# A nanobody against a Bacillaceae DUF4440 domain-containing protein

A methionine on one strand of the target, a DUF4440 domain-containing protein from Bacillaceae, lay among several side chains of the starting nanobody. All structures and binding outcomes here were computed, and none came from an assay.

Target sequence: MKEIALKEHLYVLEEKLLQSDVRKSVIELEELLAHDFVEFGSSGGVFNKEITIGRLPNEETVGEMTITDFEIKLLAPHIVLTTFRLLKHKSMEYSLRSSIWKLTGEQWQMIFHQGTLSSN

Starting nanobody: QVQLVESGGGLAQAGGSLRLSCAASGRTLSSYPMAWFRQPPGKEREFVAAGTGSFTRTYYADSVKGRFTISRDNAKNTVYLQMNSLKPEDTAVYYCAARRYYNASDPDDDIYWGQGTQVTVSS

Here is the predicted structure of the unmutated complex.
């Protein structure tokens, strides 16, 4: 499969994790997050899969977001780094984002995510 | 600590133009991410346009792309929204906003809002 198709696929998966309905769905989160998922949040918190699934369904609606500068880098067979910029519209929050995705069987799952707040 | 005052609103005809201004006092805007929001009649406030702190990147809602331009004049401590090809659906109260990014404990509390300026576009 061409790298362009993989990039488009992972972009869609990153967008899914930003959607309110997906973030409120335990089933969707179980499918997208690896069992060993870890996040270093832009707020400075550290989260794992269990904490994330328990927290996100009850969070306030975050509103529309814009992804720009989305790039991928193949680190190994079936392991991909994604990087992008994120603007959360309502809060006017800019951040730099990185994720590591691993293909397990037929599913891509996020094993790591980090957000870094930015004013640019 | 930052005060934002919008101006330049008013009545326009469809297809016309207006330029909104957002003058700041209290602190210099040169490092603050800035945005314009609008609240159409009977609707919630919605995002219109944004500029990063350095203003090297700008963002637009799909509904205004190609018609509206956000810009900043650091010498005047003022942010602008140039609104071209106006449509009746652009009718709203327009708000200027500034965001401070250094407070990681509660970033949502650090948005400074202006009082708003009315824009009305007739067909």
């Amino acid at each position: 499969m061409k790298e362009i198709a993989l990039k488009e696929h992972l972009y869609v998966l990153e967008e899914k994790l930003l959607q309110s309905d997906v973030r409120k769905s335990v089933i969707e989160l179980e499918e997208l997050l690896a069992h060993d998922f870890v996040e270093f949040g832009s707020s400075g918190g550290v989260f794992n899969k269990e904490i994330t699934i328990g927290r996100l369904p009850n969070e306030e609606t975050v509103g529309e977001m814009t992804i720009t500068d989305f790039e991928i880098k193949l680190l190994a067979p079936h392991i991909v780094l994604t990087t992008f910029r994120l603007l959360k519209h309502k809060s006017m929050e800019y951040s730099l984002r990185s994720s590591i995705w691993k293909l397990t069987g037929e599913q891509w799952q996020m094993i790591f995510h980090q957000g870094t707040l930015s004013s640019n | 600590q930052v005060q934002l005052v919008e101006s330049g609103g008013g009545l326009a005809q469809a297809g016309g133009s207006l330029r909104l201004s957002c003058a700041a006092s209290g602190r210099t805007l040169s490092s603050y991410p800035m945005a314009w929001f609008r609240q159409p009649p009977g609707k919630e406030r919605e995002f219109v346009a944004a500029g990063t702190g350095s203003f090297t990147r700008t963002y637009y809602a799909d509904s205004v792309k190609g018609r509206f331009t956000i810009s900043r004049d650091n010498a005047k401590n003022t942010v602008y929204l140039q609104m071209n090809s106006l449509k009746p659906e652009d009718t709203a109260v327009y708000y200027c906003a500034a965001r401070r990014y250094y407070n990681a404990s509660d970033p949502d509390d650090d948005i400074y809002w202006g009082q708003g300026t009315q824009v009305t576009v007739s067909s």

Numbering runs sequentially along each chain, not by an antibody scheme. That methionine, target M92, met binder A35, F37, A97, R99 and I111, while CDR2 reached target D69, Y94, S119 and N120. Every substitution was made in the current lead, initially the starting nanobody.

## T52Q

The predicted call on T52Q was greatly reduced binding. In CDR2, T52 had rested against target Y94 and N120, whereas the variant could not be placed reliably. Glutamine may have been too long for that space.

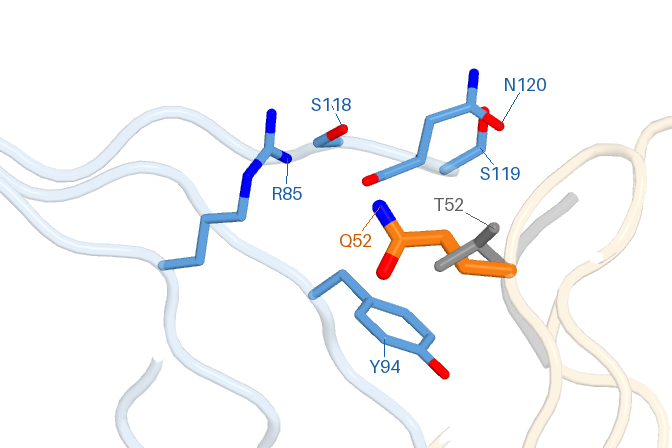
T52Q overlaid on the earlier pose near target Y94, S119 and N120, with the old side chain gray, the new one orange and target residues blue. These views use one predicted model apiece and draw its polar contacts as dashes; the description keeps to bonds found in a majority of the models.

## T52K

Against the target, T52K made for a far worse predicted binder. No dependable arrangement emerged to replace threonine's contacts with target Y94 and N120. Lysine, like glutamine, is long and flexible, again suggesting limited room.

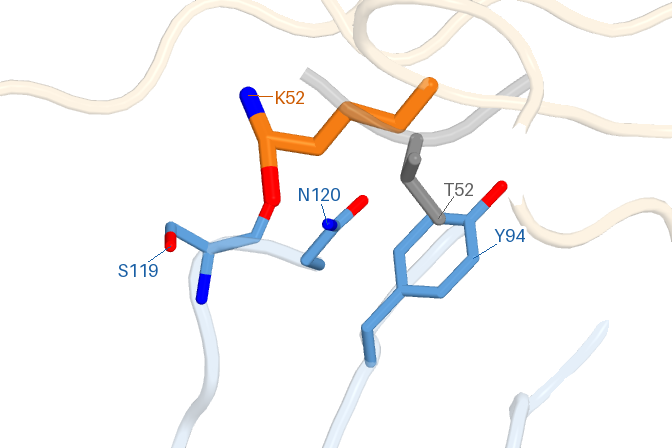
T52K beside target Y94, S119 and N120.

## G53D+Y59D

By the model's reckoning, G53D+Y59D bound much more weakly than the current lead. In CDR2, G53 had shared a backbone hydrogen bond with target S119, and Y59 had covered target T66, T68, L87 and Y94. The variant's position was uncertain, and either new carboxylate could have been responsible.

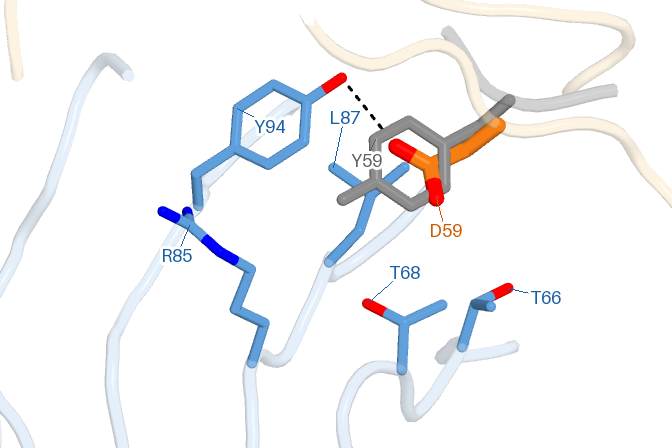
Y59D near target T66, T68, L87 and Y94.

## G53D

Carrying G53D alone, the binder formed a far weaker predicted interaction and again had no convincing placement. Glycine, which lacks a side chain, probably let the loop approach target S119 closely enough to pair backbones. This substitution could account for the previous result, leaving the effect of Y59D unknown.

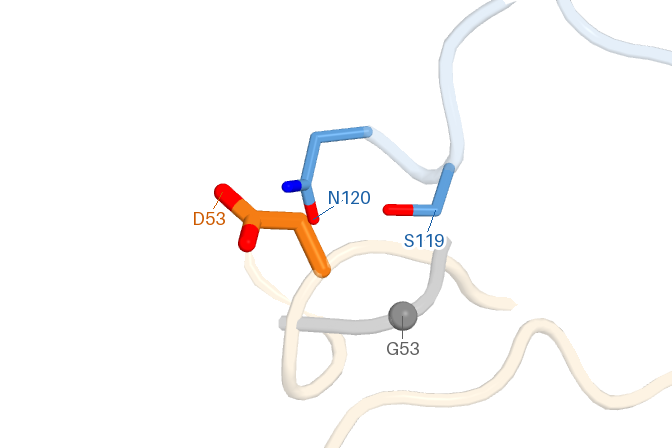
G53D overlaid on the earlier pose beside target S119 and N120.

## I111Q

Against the current lead, I111Q lost heavily on predicted affinity. In CDR3, I111 had leaned on target S91 and M92; the variant yielded no trustworthy complex. A polar amide was probably a poor substitute for hydrocarbon beside methionine.

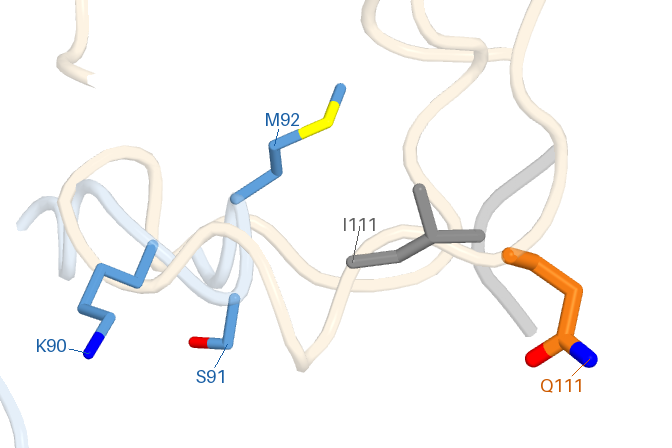
I111Q overlaid on the earlier pose near target S91 and M92.

## A50Y+Y101M

For A50Y+Y101M, the predicted call was enhanced binding, and it became the current lead. In CDR2, A50 had only grazed target L87 and Y94, but tyrosine lay against both and against M92. In CDR3, Y101 had touched target S119, while methionine found no consistent partner.

Elsewhere, binder Y59 gained a hydrogen bond to target Y94, while binder P33 lost contact with Y94 and binder A97 with M92. Filling a hydrophobic gap with a ring is a plausible explanation for the gain, although the two substitutions were not separated.

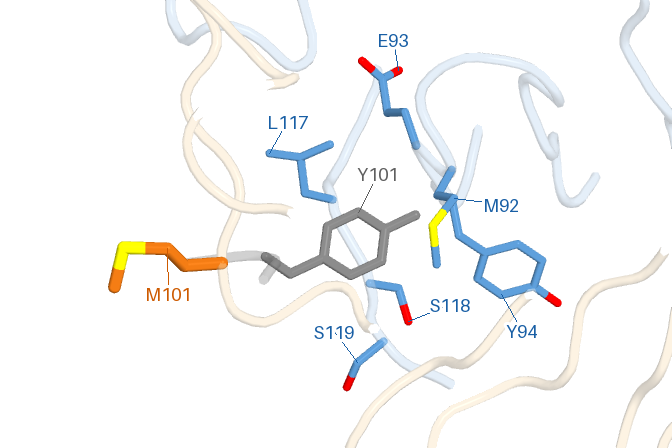
Y101M near target M92, Y94, L117 and S119.

## S54V+R57H

S54V+R57H made for a much poorer predicted binder. In CDR2, S54 had hydrogen-bonded to target N120, and R57 had formed a salt bridge with target D69 while lying against the like-charged R85. The variant did not settle on the target. Valine has no hydroxyl, and histidine is shorter than arginine and mostly neutral, so either change might have mattered.

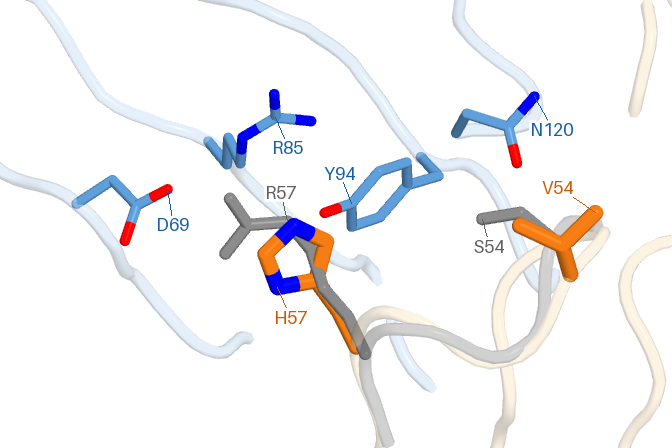
S54V+R57H overlaid on the earlier pose near target D69, R85 and N120.

## Y50L

In the model, Y50L was a weaker binder than the current lead. Leucine kept the contacts with target L87 and M92 but lost Y94, and binder A97 returned to M92. Tyrosine's longer, flat side chain apparently spanned this patch better.

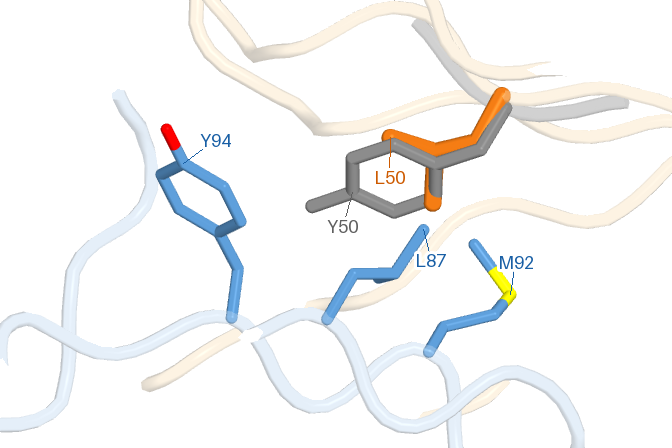
Y50L beside target L87, M92 and Y94.

## A35S+Y50P

With A35S+Y50P, the predicted interaction was far weaker than the current lead's. A35, in CDR1, had touched target M92, and Y50 had spanned target L87, M92 and Y94; the variant's placement was unreliable. Serine added polarity beside methionine, while proline removed the aromatic ring and may have distorted the backbone. Their effects could not be told apart.

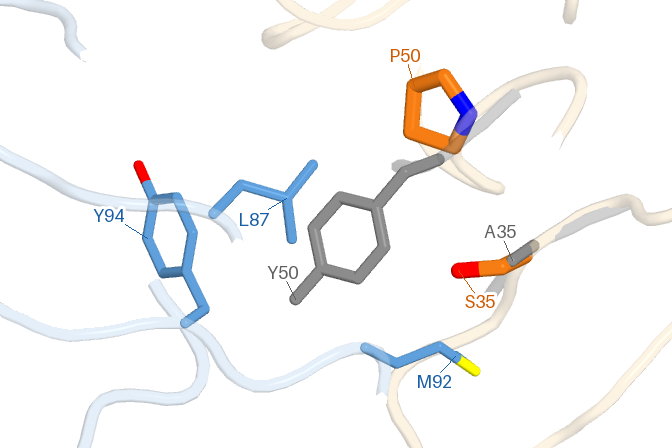
A35S+Y50P overlaid on the earlier pose near target L87, M92 and Y94.

## R57F

R57F fell well behind the current lead on predicted affinity, with no credible binding geometry. Phenylalanine would remove the like-charge encounter with target R85, but also the salt bridge to target D69. The bridge seemed to be worth more than any relief from repulsion.

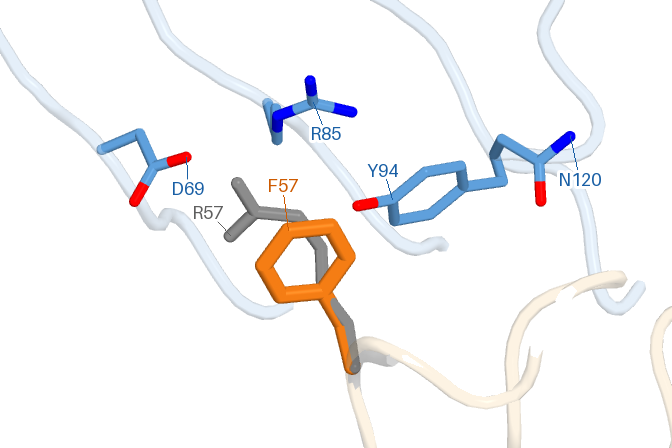
R57F overlaid on the earlier pose near target D69 and R85.

## Y50A+S54R

The prediction for Y50A+S54R was sharply reduced binding. Alanine merely brushed target L87 and Y94, giving up tyrosine's broad contact, and arginine hardly reached target N120, to which serine had hydrogen-bonded. The binder shifted, and its Y59 lost the hydrogen bond to target Y94. Weakening two neighboring footholds probably explained the loss, though neither substitution was isolated.

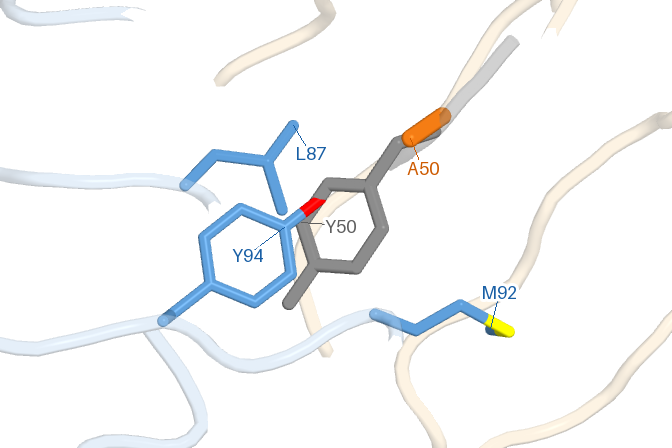
Y50A beside target L87, M92 and Y94.

## S54D

Against the target, S54D made for a better predicted binder and was carried forward as the current lead. Aspartate kept the backbone hydrogen bond to target N120 and rested against that residue, although serine's other hydrogen bond disappeared. A short carboxylate may suit this polar spot, but the contacts did not clearly explain the gain.

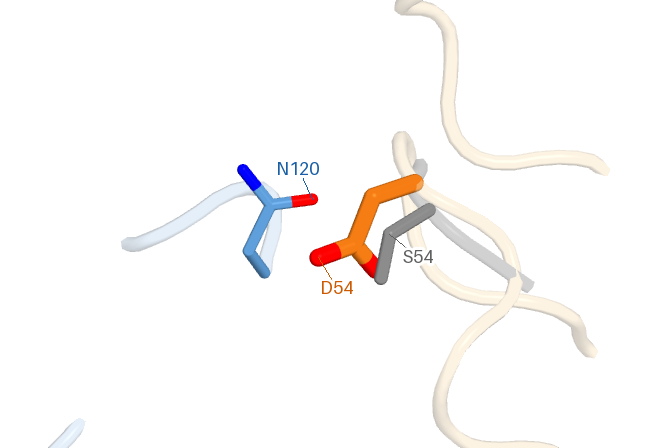
S54D beside target N120.

## T52N+A98Y

By the model's reckoning, T52N+A98Y bound more weakly than the current lead. Asparagine retained threonine's contacts with target Y94 and N120, and tyrosine at CDR3 position 98 only skimmed target M92, as alanine had. Binder Y59 picked up a contact with target T66. These small differences did not account for the decline.

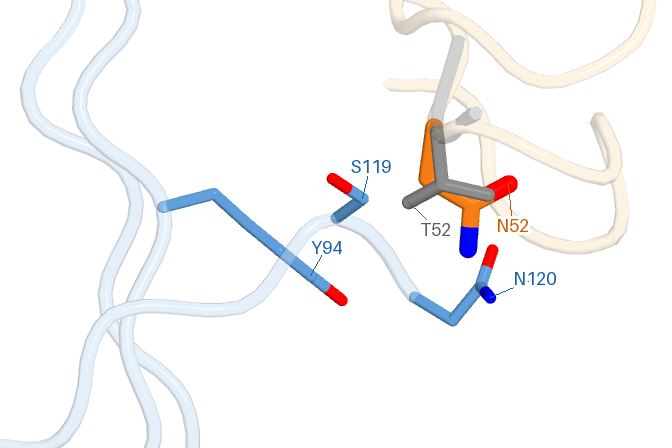
T52N near target Y94, S119 and N120.

## R57M+R99L

Carrying R57M+R99L, the binder formed a much weaker predicted interaction and could not be positioned with confidence. R57 had paired with target D69, while R99, in CDR3, had hydrogen-bonded to the backbone of target S91 and lain against M92. Neither nonpolar side chain can supply those polar bonds. Losing R57 may have been enough, so the importance of R99 remained open.

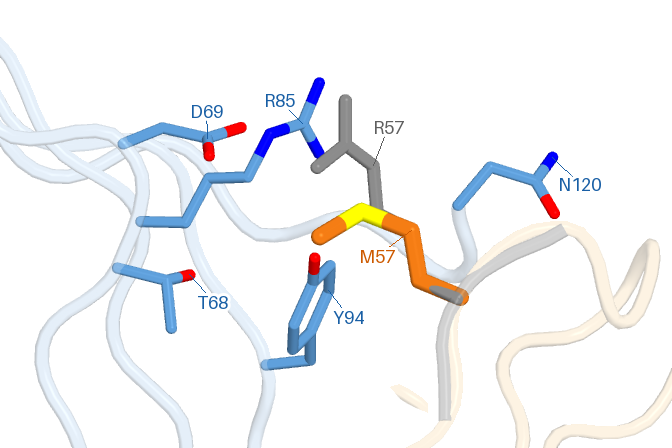
R57M overlaid on the earlier pose near target D69 and R85.

## R57S

Against the current lead, R57S lost badly on predicted affinity and gave no reliable complex. Serine is uncharged and too short to replace arginine's bridge to target D69 or its contact with R85. With both a small polar residue and a large aromatic one faring poorly, this position probably needed reach and positive charge.

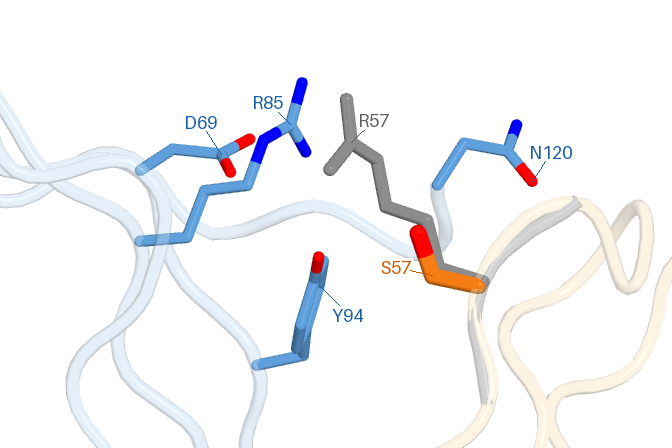
R57S overlaid on the earlier pose near target D69 and R85.

## D54Q+Y59Q

The predicted call on D54Q+Y59Q was greatly reduced binding. Q54 kept aspartate's backbone hydrogen bond and contact with target N120. Y59 had hydrogen-bonded to target T68 and Y94 and lain against both and L87, whereas Q59 touched only T66 and L87. The missing ring and hydroxyl were the more visible loss, but removing the charge at position 54 may also have contributed.

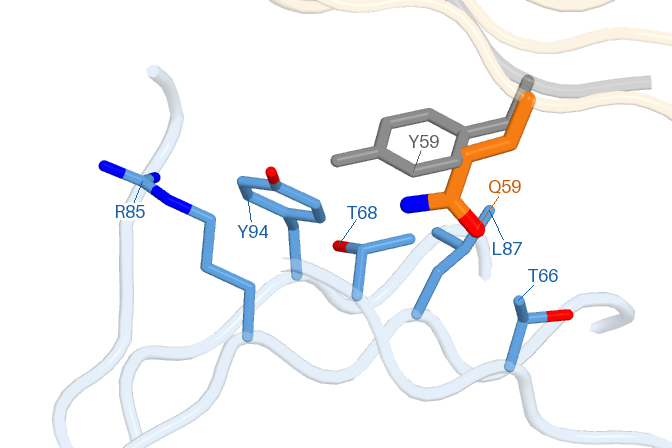
Y59Q near target T66, T68, L87 and Y94.

## What this target wants from a binder

The best design overall carried A50Y+S54D+Y101M. It was predicted to bind better than the starting nanobody, with moderate confidence in its interface.

Final nanobody: QVQLVESGGGLAQAGGSLRLSCAASGRTLSSYPMAWFRQPPGKEREFVAYGTGDFTRTYYADSVKGRFTISRDNAKNTVYLQMNSLKPEDTAVYYCAARRMYNASDPDDDIYWGQGTQVTVSS

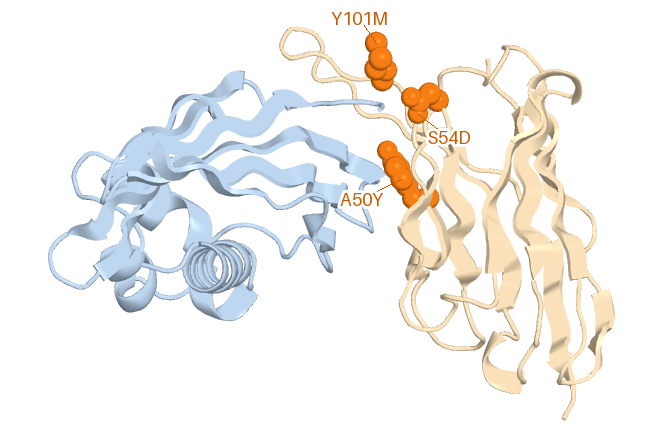
The final complex, with the target pale blue, the binder pale orange and the side chains that differ from the start as orange spheres.

The predictions favor an interface carried largely by CDR2. They favor tyrosine at binder position 50 across target L87, M92 and Y94, and arginine at 57 to pair with target D69. Tyrosine at 59, hydrogen-bonded to target T68 and Y94, also looks worth keeping, although it was never changed alone. Beside target S119 and N120, they favor compact residues: threonine at 52, glycine at 53 and aspartate at 54.

Around target M92, they favor nonpolar contact, with the clearest evidence for binder I111. Binder M101 touched target S119 in the final model, but its own contribution is unknown. The changes they argue against are long side chains at 52, aspartate at 53, a smaller residue at 50, a neutral residue at 57 and a polar amide at 111.